A binder for this site on Enterocin A Immunity, from Streptococcus suis, has to grip a largely helical surface on which acidic, basic and neutral polar side chains crowd around a few aromatic and aliphatic ones. Covering a polar group strips away its water, a cost that is recovered only if the binder supplies a suitable partner. The binder here is an antibody Fv, and each variant is made from the best design so far. All structures and effects on binding come from computation rather than measurement.

Target sequence: MKKANRKEFYSHLSALYQLSPEVISPVLREKLVEFAQKLDHSDNLYMLASQLSVYVNRELLEQAGKAPKELLDLASYIQELQVSHSRYMARLDNL

Starting design: VH: QVQLQESGPGLVKPSETLSLTCTVSGFSIDDSFLHWVRQAPGKGLEWLGVIFHEGITYYNTPFTSRLTISVDTSKNQFSLKLSSVTAADTAVYYCARQRRGALAHWGQGTLVTVSS VL: EIVLTQSPDFQSVTPKEKVTITCRASQSVSSYLHWYQQKPDQSPKLLIKHASTLASGIPSRFSGSGSGTDFTLTINSLEAEDAATYYCQQSNRALQTFGQGTKLEIK

Modelled complex:
């Protein structure tokens, strides 16, 4: 099960943010900062990943297959967290 | 013990650049979100911007063209530069460290007067 | 930009009384709202984080409540040293904002 890790989450946000400003939309750039700050005080990183996924998926659609590696890496990381969280919750329901 | 201390000139001429440094101790400058906040005499608090090491910065909208926040990790310092100042930029300037999402540690503040 | 409006702007209060200060956000900030106390010629001091969590070293007479757009700071038994200006601050968005402040004076 993929365990949420603050340091790893931050590293994905930072890597994408540090690309040239024109590489991703202004909306996603603002959200990267917003979520990096929320990561500092949130106890539920899976909730943050789920909320951020809306903006990441929108950006992927807008990039039309030309997404930078750092965006694909963040999307993959978020998906891993969401899958791991869903499997954990399903196990609790079967108890 | 966590400490932050602002330093820089107390008097700046109009149209010049205001430059302040915050020296920190008791924590690694790279592991915290660091903020600048100012307060004009007799007025409320105004958020200026934030930095997280060298990679993430965000500035309050009126300042996006004039404000630069930067970090010097070797000196355990972060800095504020505000260009083209006017009398409206006269204020006490605070640096602050974010913990658990809130501004938990503050410097003592330094008054900067812009005198025409 | 999220505007935070505090009420009242000023209040003169008697020691040992209960005081409430409100902060209203122009749009939801969830629970990402914090309270600060600032005494004359001093730096702001964190009182409450995340709407209701007491900061380290803060007396239990201080408490906070609310979520979304309506938040309250309460001082249950006012002491003389509580005379100060109080600010709310939101961190729900990247662009952070403070309320205009509420000044408390002791009768």
């Amino acid at each position: 099960m993929k365990k949420a890790n603050r340091k790893e989450f931050y590293s994905h946000l930072s890597a994408l943010y540090q690309l040239s400003p024109e590489v991703i939309s202004p909306v996603l750039r603002e959200k990267l900062v917003e979520f990096a700050q929320k990561l500092d005080h949130s106890d539920n990183l899976y909730m943050l990943a789920s909320q951020l996924s809306v903006y990441v998926n929108r950006e992927l659609l807008e990039q039309a297959g030309k997404a930078p590696k750092e965006l694909l890496d963040l999307a993959s990381y978020i998906q891993e967290l969401q899958v791991s969280h869903s499997r954990y919750m399903a196990r609790l329901d079967n108890l | 013990q966590v400490q932050l201390q602002e330093s820089g000139p107390g008097l700046v001429k109009p149209s010049e650049t205001l430059s302040l440094t915050c020296t920190v101790s008791g924590f690694s400058i790279d592991d915290s979100f660091l903020h600048w906040v100012r307060q004009a005499p007799g007025k409320g608090l105004e958020w200026l911007g934030v930095i997280f090491h060298e990679g993430i910065t965000y500035y309050n909208t009126p300042f996006t063209s004039r404000l630069t926040i930067s970090v010097d990790t070797s000196k355990n310092q972060f800095s504020l530069k505000l260009s083209s100042v006017t009398a409206a930029d006269t204020a006490v300037y605070y640096c602050a460290r974010q913990r658990r999402g809130a501004l938990a540690h503050w410097g003592q503040g330094t008054l900067v007067t812009v005198s025409s | 930009e999220i505007v935070l409006t505090q009420s009242p702007d000023f209040q003169s209060v008697t020691p040992k009384e209960k005081v409430t200060i409100t902060c209203r956000a122009s749009q939801s900030v969830s629970s990402y709202l914090h309270w600060y106390q600032q005494k004359p010629d001093q730096s702001p001091k964190l009182l409450i984080k995340h709407a209701s969590t007491l900061a380290s070293g803060i007396p239990s007479r201080f408490s906070g409540s609310g979520s979304g757009t309506d938040f309250t700071l309460t001082i249950n038994s006012l002491e003389a040293e509580d005379a100060a200006t109080y600010y709310c601050q939101q961190s729900n968005r990247a662009l952070q904002t403070f309320g205009q402040g509420t000044k408390l004076e002791i009768k």

The prefixes H: and L: mark the binder's heavy and light chains, and unprefixed residues belong to the target. Numbering is sequential along each chain and follows no antibody scheme. At the start, CDR-H2 lies against S14, Y17, E30 and V33, CDR-H3 meets D40 and D43, and the light chain covers K38 and H41.

The first variant carries H:Q98→M, replacing a CDR-H3 glutamine that rests against D40 and hydrogen-bonds to it. On this prediction, the change would make binding weaker, and it is dropped. The variant cannot be placed reliably on the target. Methionine is similar in size to glutamine but has no side-chain donor, so it probably deprives the D40 carboxylate of a partner.

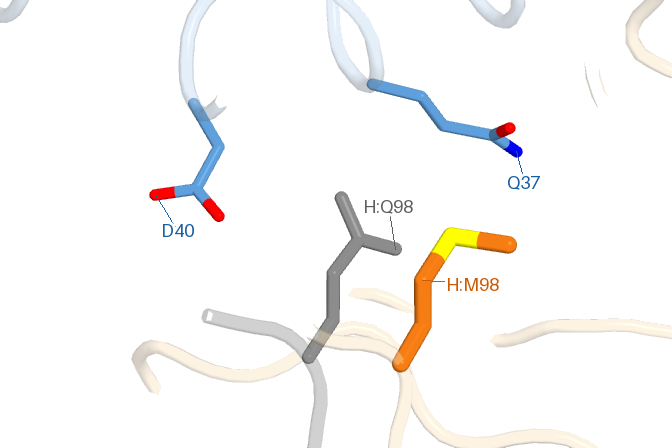
H:Q98→M beside Q37 and D40, with the old side chain in gray, the new one in orange and target residues in blue. Throughout, dashed lines are the polar contacts of just the one model drawn; the discussion ignores those that don't recur across predictions.

H:H35→F alters a CDR-H1 histidine that only grazes Q37. With phenylalanine in place, the binder is predicted to roughly match the starting design, and the histidine stays. The new ring grazes Q37 too, which suggests that little is gained or lost.

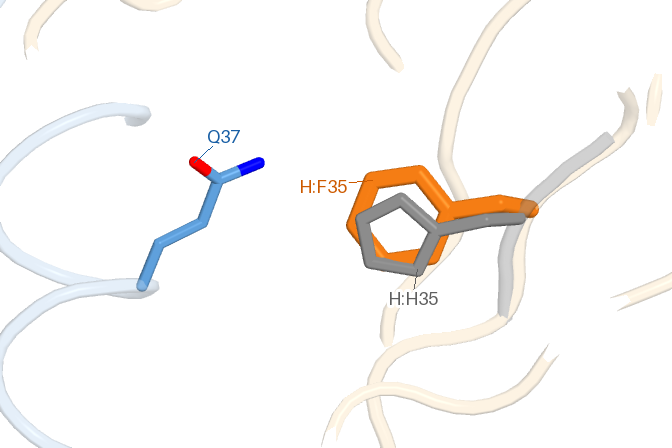
H:H35→F beside Q37.

The next variant pairs H:E54→D in CDR-H2 with L:N92→D in CDR-L3. The glutamate has no lasting contact with the target, and the asparagine brushes E34 and K38. Given these changes, the variant is expected to surpass the starting design in binding, and both are carried forward. H:D54 hydrogen-bonds to Y10 and S14 and lies against Y10, while L:D92 forms a salt bridge with K38. Nearby, H:F52 settles against A36 and Q37, and H:H53 against Y10, although H:I56 leaves V33. The shorter acid may suit the two hydroxyls, and the new charge complements the lysine, but their contributions cannot be separated.

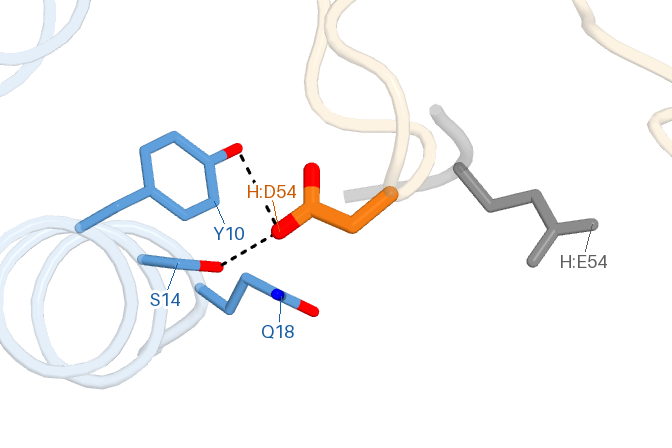
H:E54→D beside Y10, S14 and Q18, with the old binder laid onto the new pose.

L:Y32→R and L:D92→W replace a CDR-L1 tyrosine lying against K38 and H41 and the aspartate paired with K38. The modelled grip on the target loosens greatly, and neither change is kept. No dependable bound arrangement emerges. Plausibly, removing the acid while adding a positive charge makes the surroundings of K38 repulsive.

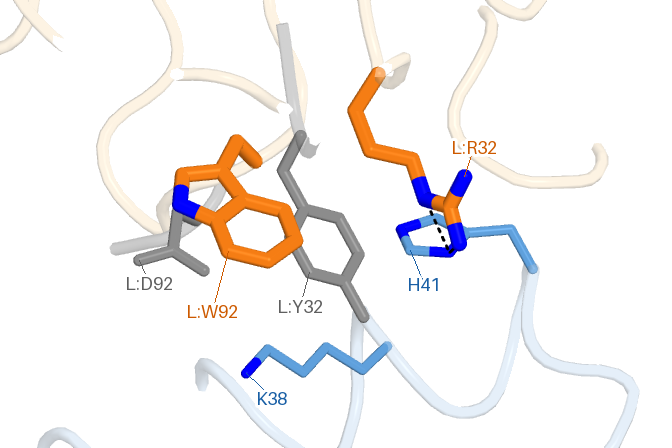
L:Y32→R and L:D92→W beside K38 and H41.

H:G101→R comes with L:Q96→H. The CDR-H3 glycine hydrogen-bonds to D40 through its backbone, and the CDR-L3 glutamine skims Q37. The computed effect on binding is strongly unfavorable, so both residues stay as they were. The variant's position on the target is uncertain. An arginine near K38 may be repelled, but the histidine could also be responsible.

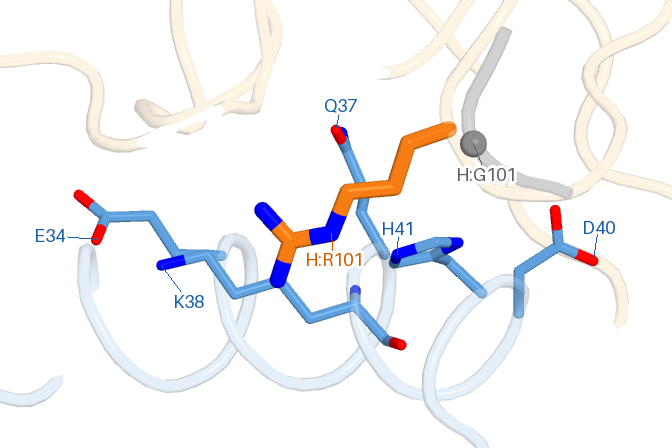
H:G101→R beside E34, Q37, K38, D40 and H41, with the variant laid onto the earlier design's pose.

H:H35→Y and H:Q98→R revisit two positions. The histidine now has no steady contact, while the glutamine still hydrogen-bonds to D40. Our model estimates that the pair boosts binding, and this becomes the best design so far. H:Y35 rests against Q37 and hydrogen-bonds to it. H:R98 forms a salt bridge with D40 and lies along Q37, bonding to its backbone, while H:F33 trades contact with Y10 for D40. The tyrosine's hydroxyl offers Q37 a partner that phenylalanine could not, though either change may account for the gain.

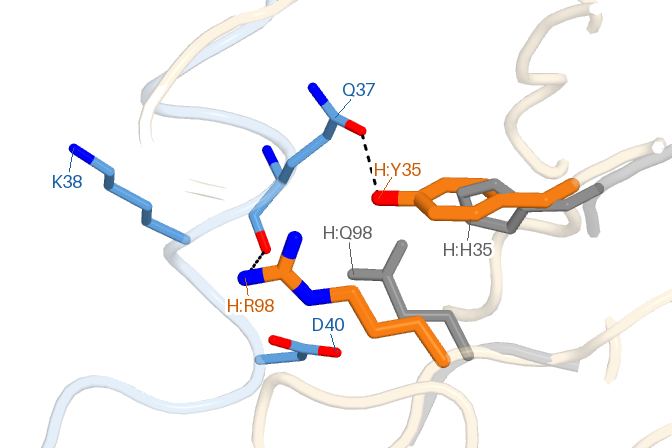
H:Q98→R and H:H35→Y beside Q37, K38 and D40.

Another variant combines H:F52→Q with H:R100→K. The CDR-H2 phenylalanine sits against Y10, A36 and Q37, and the CDR-H3 arginine now bonds to H41 through its backbone. The prediction is that these changes would weaken binding, and they are set aside. The binder adopts a different pose, with H:Q52 hydrogen-bonding to S86 and touching M89, and the H:K100 backbone bonding to the target's D93. These contacts lie outside the original site, so the aromatic ring may help to hold the binder there, although it is not changed alone.

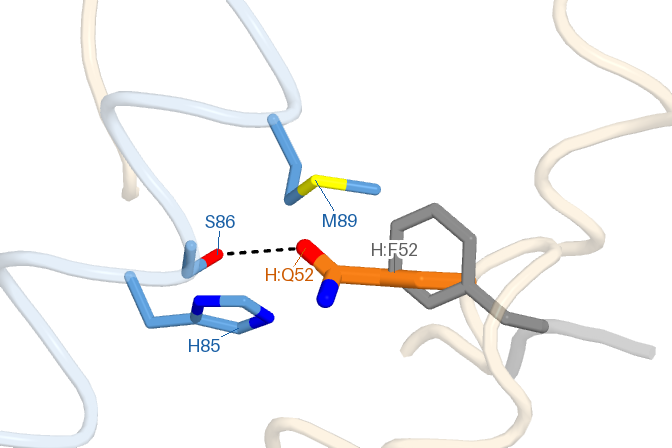
H:F52→Q beside the target's H85, S86 and M89, with the old binder laid onto the new pose.

H:Y58→A is then tried with the same H:R100→K. This CDR-H2 tyrosine lies across E30 and V33 and hydrogen-bonds to E30. With both changes in place, the binder is predicted to underperform the best design so far by a wide margin, and neither is retained. H:A58 reaches only V33, and H:K100 merely brushes D40 and H41. Losing the ring and its bond to E30 is a likely cost, but the lysine may contribute.

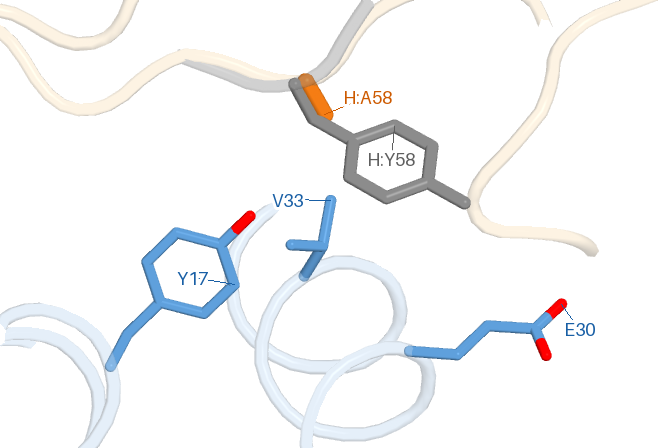
H:Y58→A beside Y17, E30 and V33.

H:D54→E restores the original glutamate where aspartate bonds to Y10 and S14, and H:R98→N shortens the residue that engages Q37 and D40. The variant is expected to fall far short of the best design so far in binding, and is discarded. It has no well-defined pose. Glutamate made no lasting contact here earlier, and asparagine may be poorly placed for D40, so two polar attachments could be lost together.

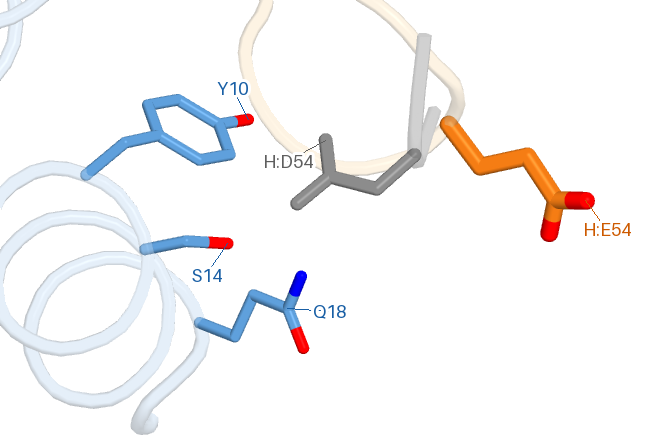
H:D54→E beside Y10, S14 and Q18.

H:D54→S replaces the same partner of Y10 and S14, alongside H:R99→D at a CDR-H3 position that grazes D40. The predicted grip loosens sharply, and the changes are not adopted. Neither new residue holds a steady contact, and a hydrogen bond from L:Q96 to Q37 disappears, although H:F33 gains contact with A36 and L:A94 with E34. Serine probably cannot bridge two hydroxyls as a carboxylate does, and an added acid near D40 may be repelled.

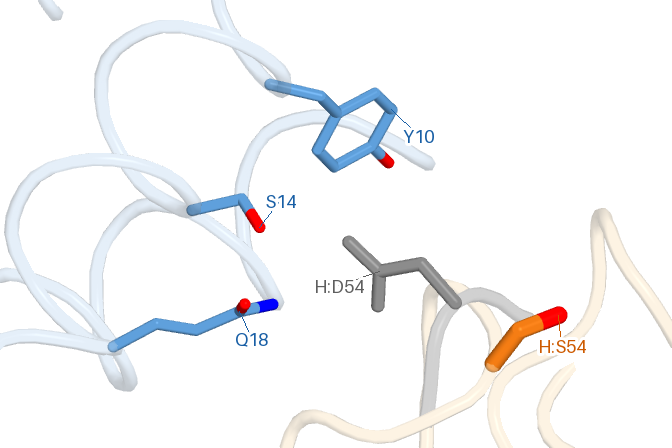
H:D54→S beside Y10, S14 and Q18.

H:G101→R returns, now with L:Y32→H. In the best design so far, the glycine lightly touches D40 and H41 and the tyrosine lies against K38. The effect on binding is computed to be highly unfavorable, and both changes are dropped. No trustworthy complex is available to explain it. Two large losses that share this arginine cast suspicion on it, but each includes a second change.

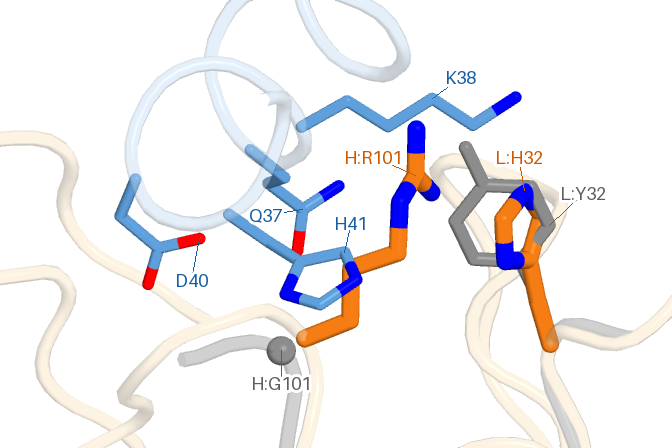
H:G101→R and L:Y32→H beside Q37, K38, D40 and H41, with the variant laid onto the earlier design's pose.

H:Y58→N and L:R93→Y replace the tyrosine on E30 and V33 and a CDR-L3 arginine that now only skims E34 and Q37. Our model estimates that the pair greatly diminishes binding, so neither is kept. The binder finds no settled position. As with alanine, a small side chain at H:58 probably cannot span E30 and V33, though the light-chain change may share the blame.

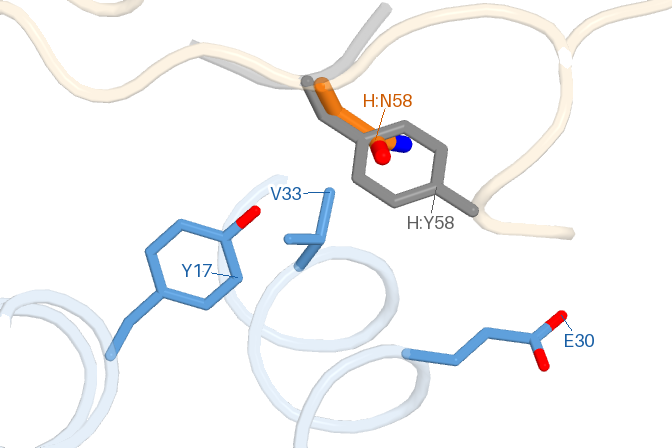
H:Y58→N beside Y17, E30 and V33.

H:R98→T, made alone, replaces the arginine that pairs with D40 and bonds to the backbone of Q37. On this prediction, threonine would make binding stronger, and it is carried forward. H:T98 hydrogen-bonds to D40. Elsewhere, H:D31 comes against K7 and L:A94 against E34, while L:H50 loses a hydrogen bond to H41. The salt bridge thus appears dispensable. A compact donor may satisfy D40 with less crowding and less loss of flexibility, although the contacts alone do not explain the gain.

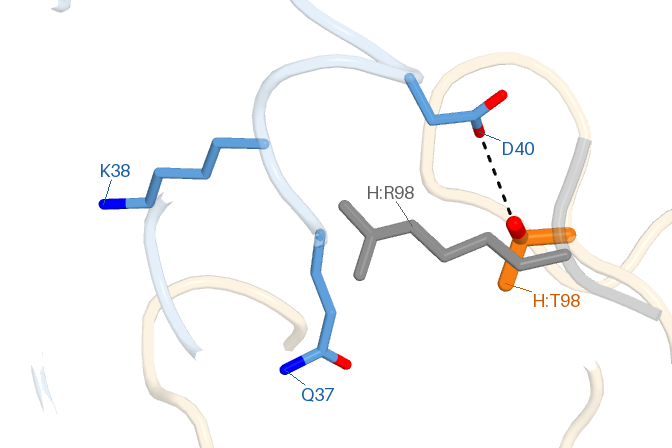
H:R98→T beside Q37, K38 and D40.

H:V50→P and H:D54→N both fall in CDR-H2, where the valine grazes V33 and the aspartate bonds to Y10 and S14. With these in place, the modelled binder heavily underperforms the best design so far, which is retained. Its contacts cannot be assigned with confidence. Proline may distort the backbone leading into the loop, and neutral asparagine may accept hydrogen bonds less well than aspartate.

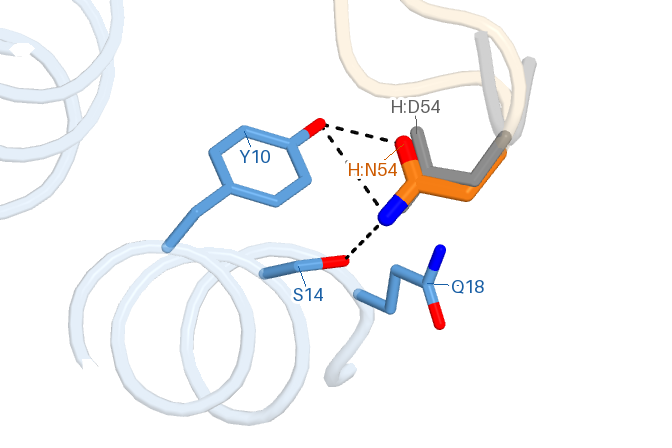
H:D54→N beside Y10, S14 and Q18.

H:G101→M adds a side chain where glycine bonds to D40 through its backbone. Given this change, the variant is expected to about equal the best design so far in binding, and glycine is kept. H:M101 preserves the backbone bond and lies against Q37, K38 and H41. H:R100 gains a bond to the backbone of H41, but L:Y32 loses contact with that residue, so gains and losses may cancel. Since methionine fits, bulk alone is unlikely to explain the variants with arginine here.

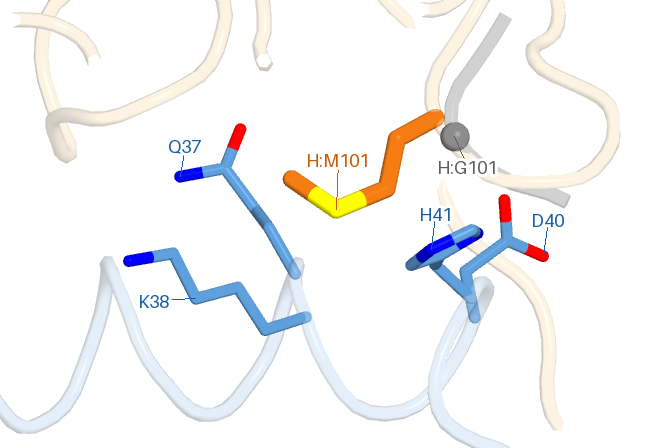
H:G101→M beside Q37, K38, D40 and H41.

The best design overall carries H:H35→Y, H:E54→D, H:Q98→T and L:N92→D. It is predicted to bind far better than the start, and its interface is modelled with confidence.

Final design: VH: QVQLQESGPGLVKPSETLSLTCTVSGFSIDDSFLYWVRQAPGKGLEWLGVIFHDGITYYNTPFTSRLTISVDTSKNQFSLKLSSVTAADTAVYYCARTRRGALAHWGQGTLVTVSS VL: EIVLTQSPDFQSVTPKEKVTITCRASQSVSSYLHWYQQKPDQSPKLLIKHASTLASGIPSRFSGSGSGTDFTLTINSLEAEDAATYYCQQSDRALQTFGQGTKLEIK

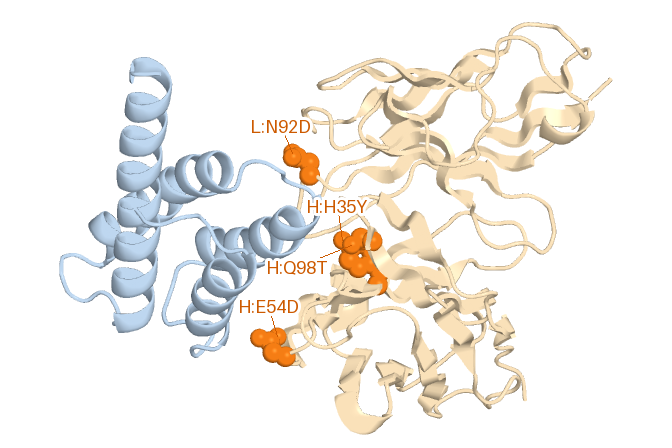
The final complex, with the target in pale blue, the binder in pale orange and the side chains that differ from the start as orange spheres.

The predictions favor a binder that gives this target's polar groups well-placed partners: aspartate at H:54 for Y10 and S14, tyrosine at H:35 and glutamine at L:96 for Q37, and an acid at L:92 for K38. For D40 they favor a compact donor, threonine, at H:98, supported by the backbones of H:R100 and H:G101, with H:R100 also pairing with D43. Aromatic rings surround these bonds, with H:F52 on Y10, A36 and Q37, H:Y58 on E30 and V33, and L:Y32 on K38 and H41.

The clearest thing to avoid, because it is tested alone, is a side chain at H:98 that cannot hydrogen-bond to D40. On the less direct evidence of paired changes, the predictions also disfavor replacing those aromatic rings, exchanging H:D54 even for a close relative, putting proline at H:50, and bringing positive charge near K38 or negative charge near D40.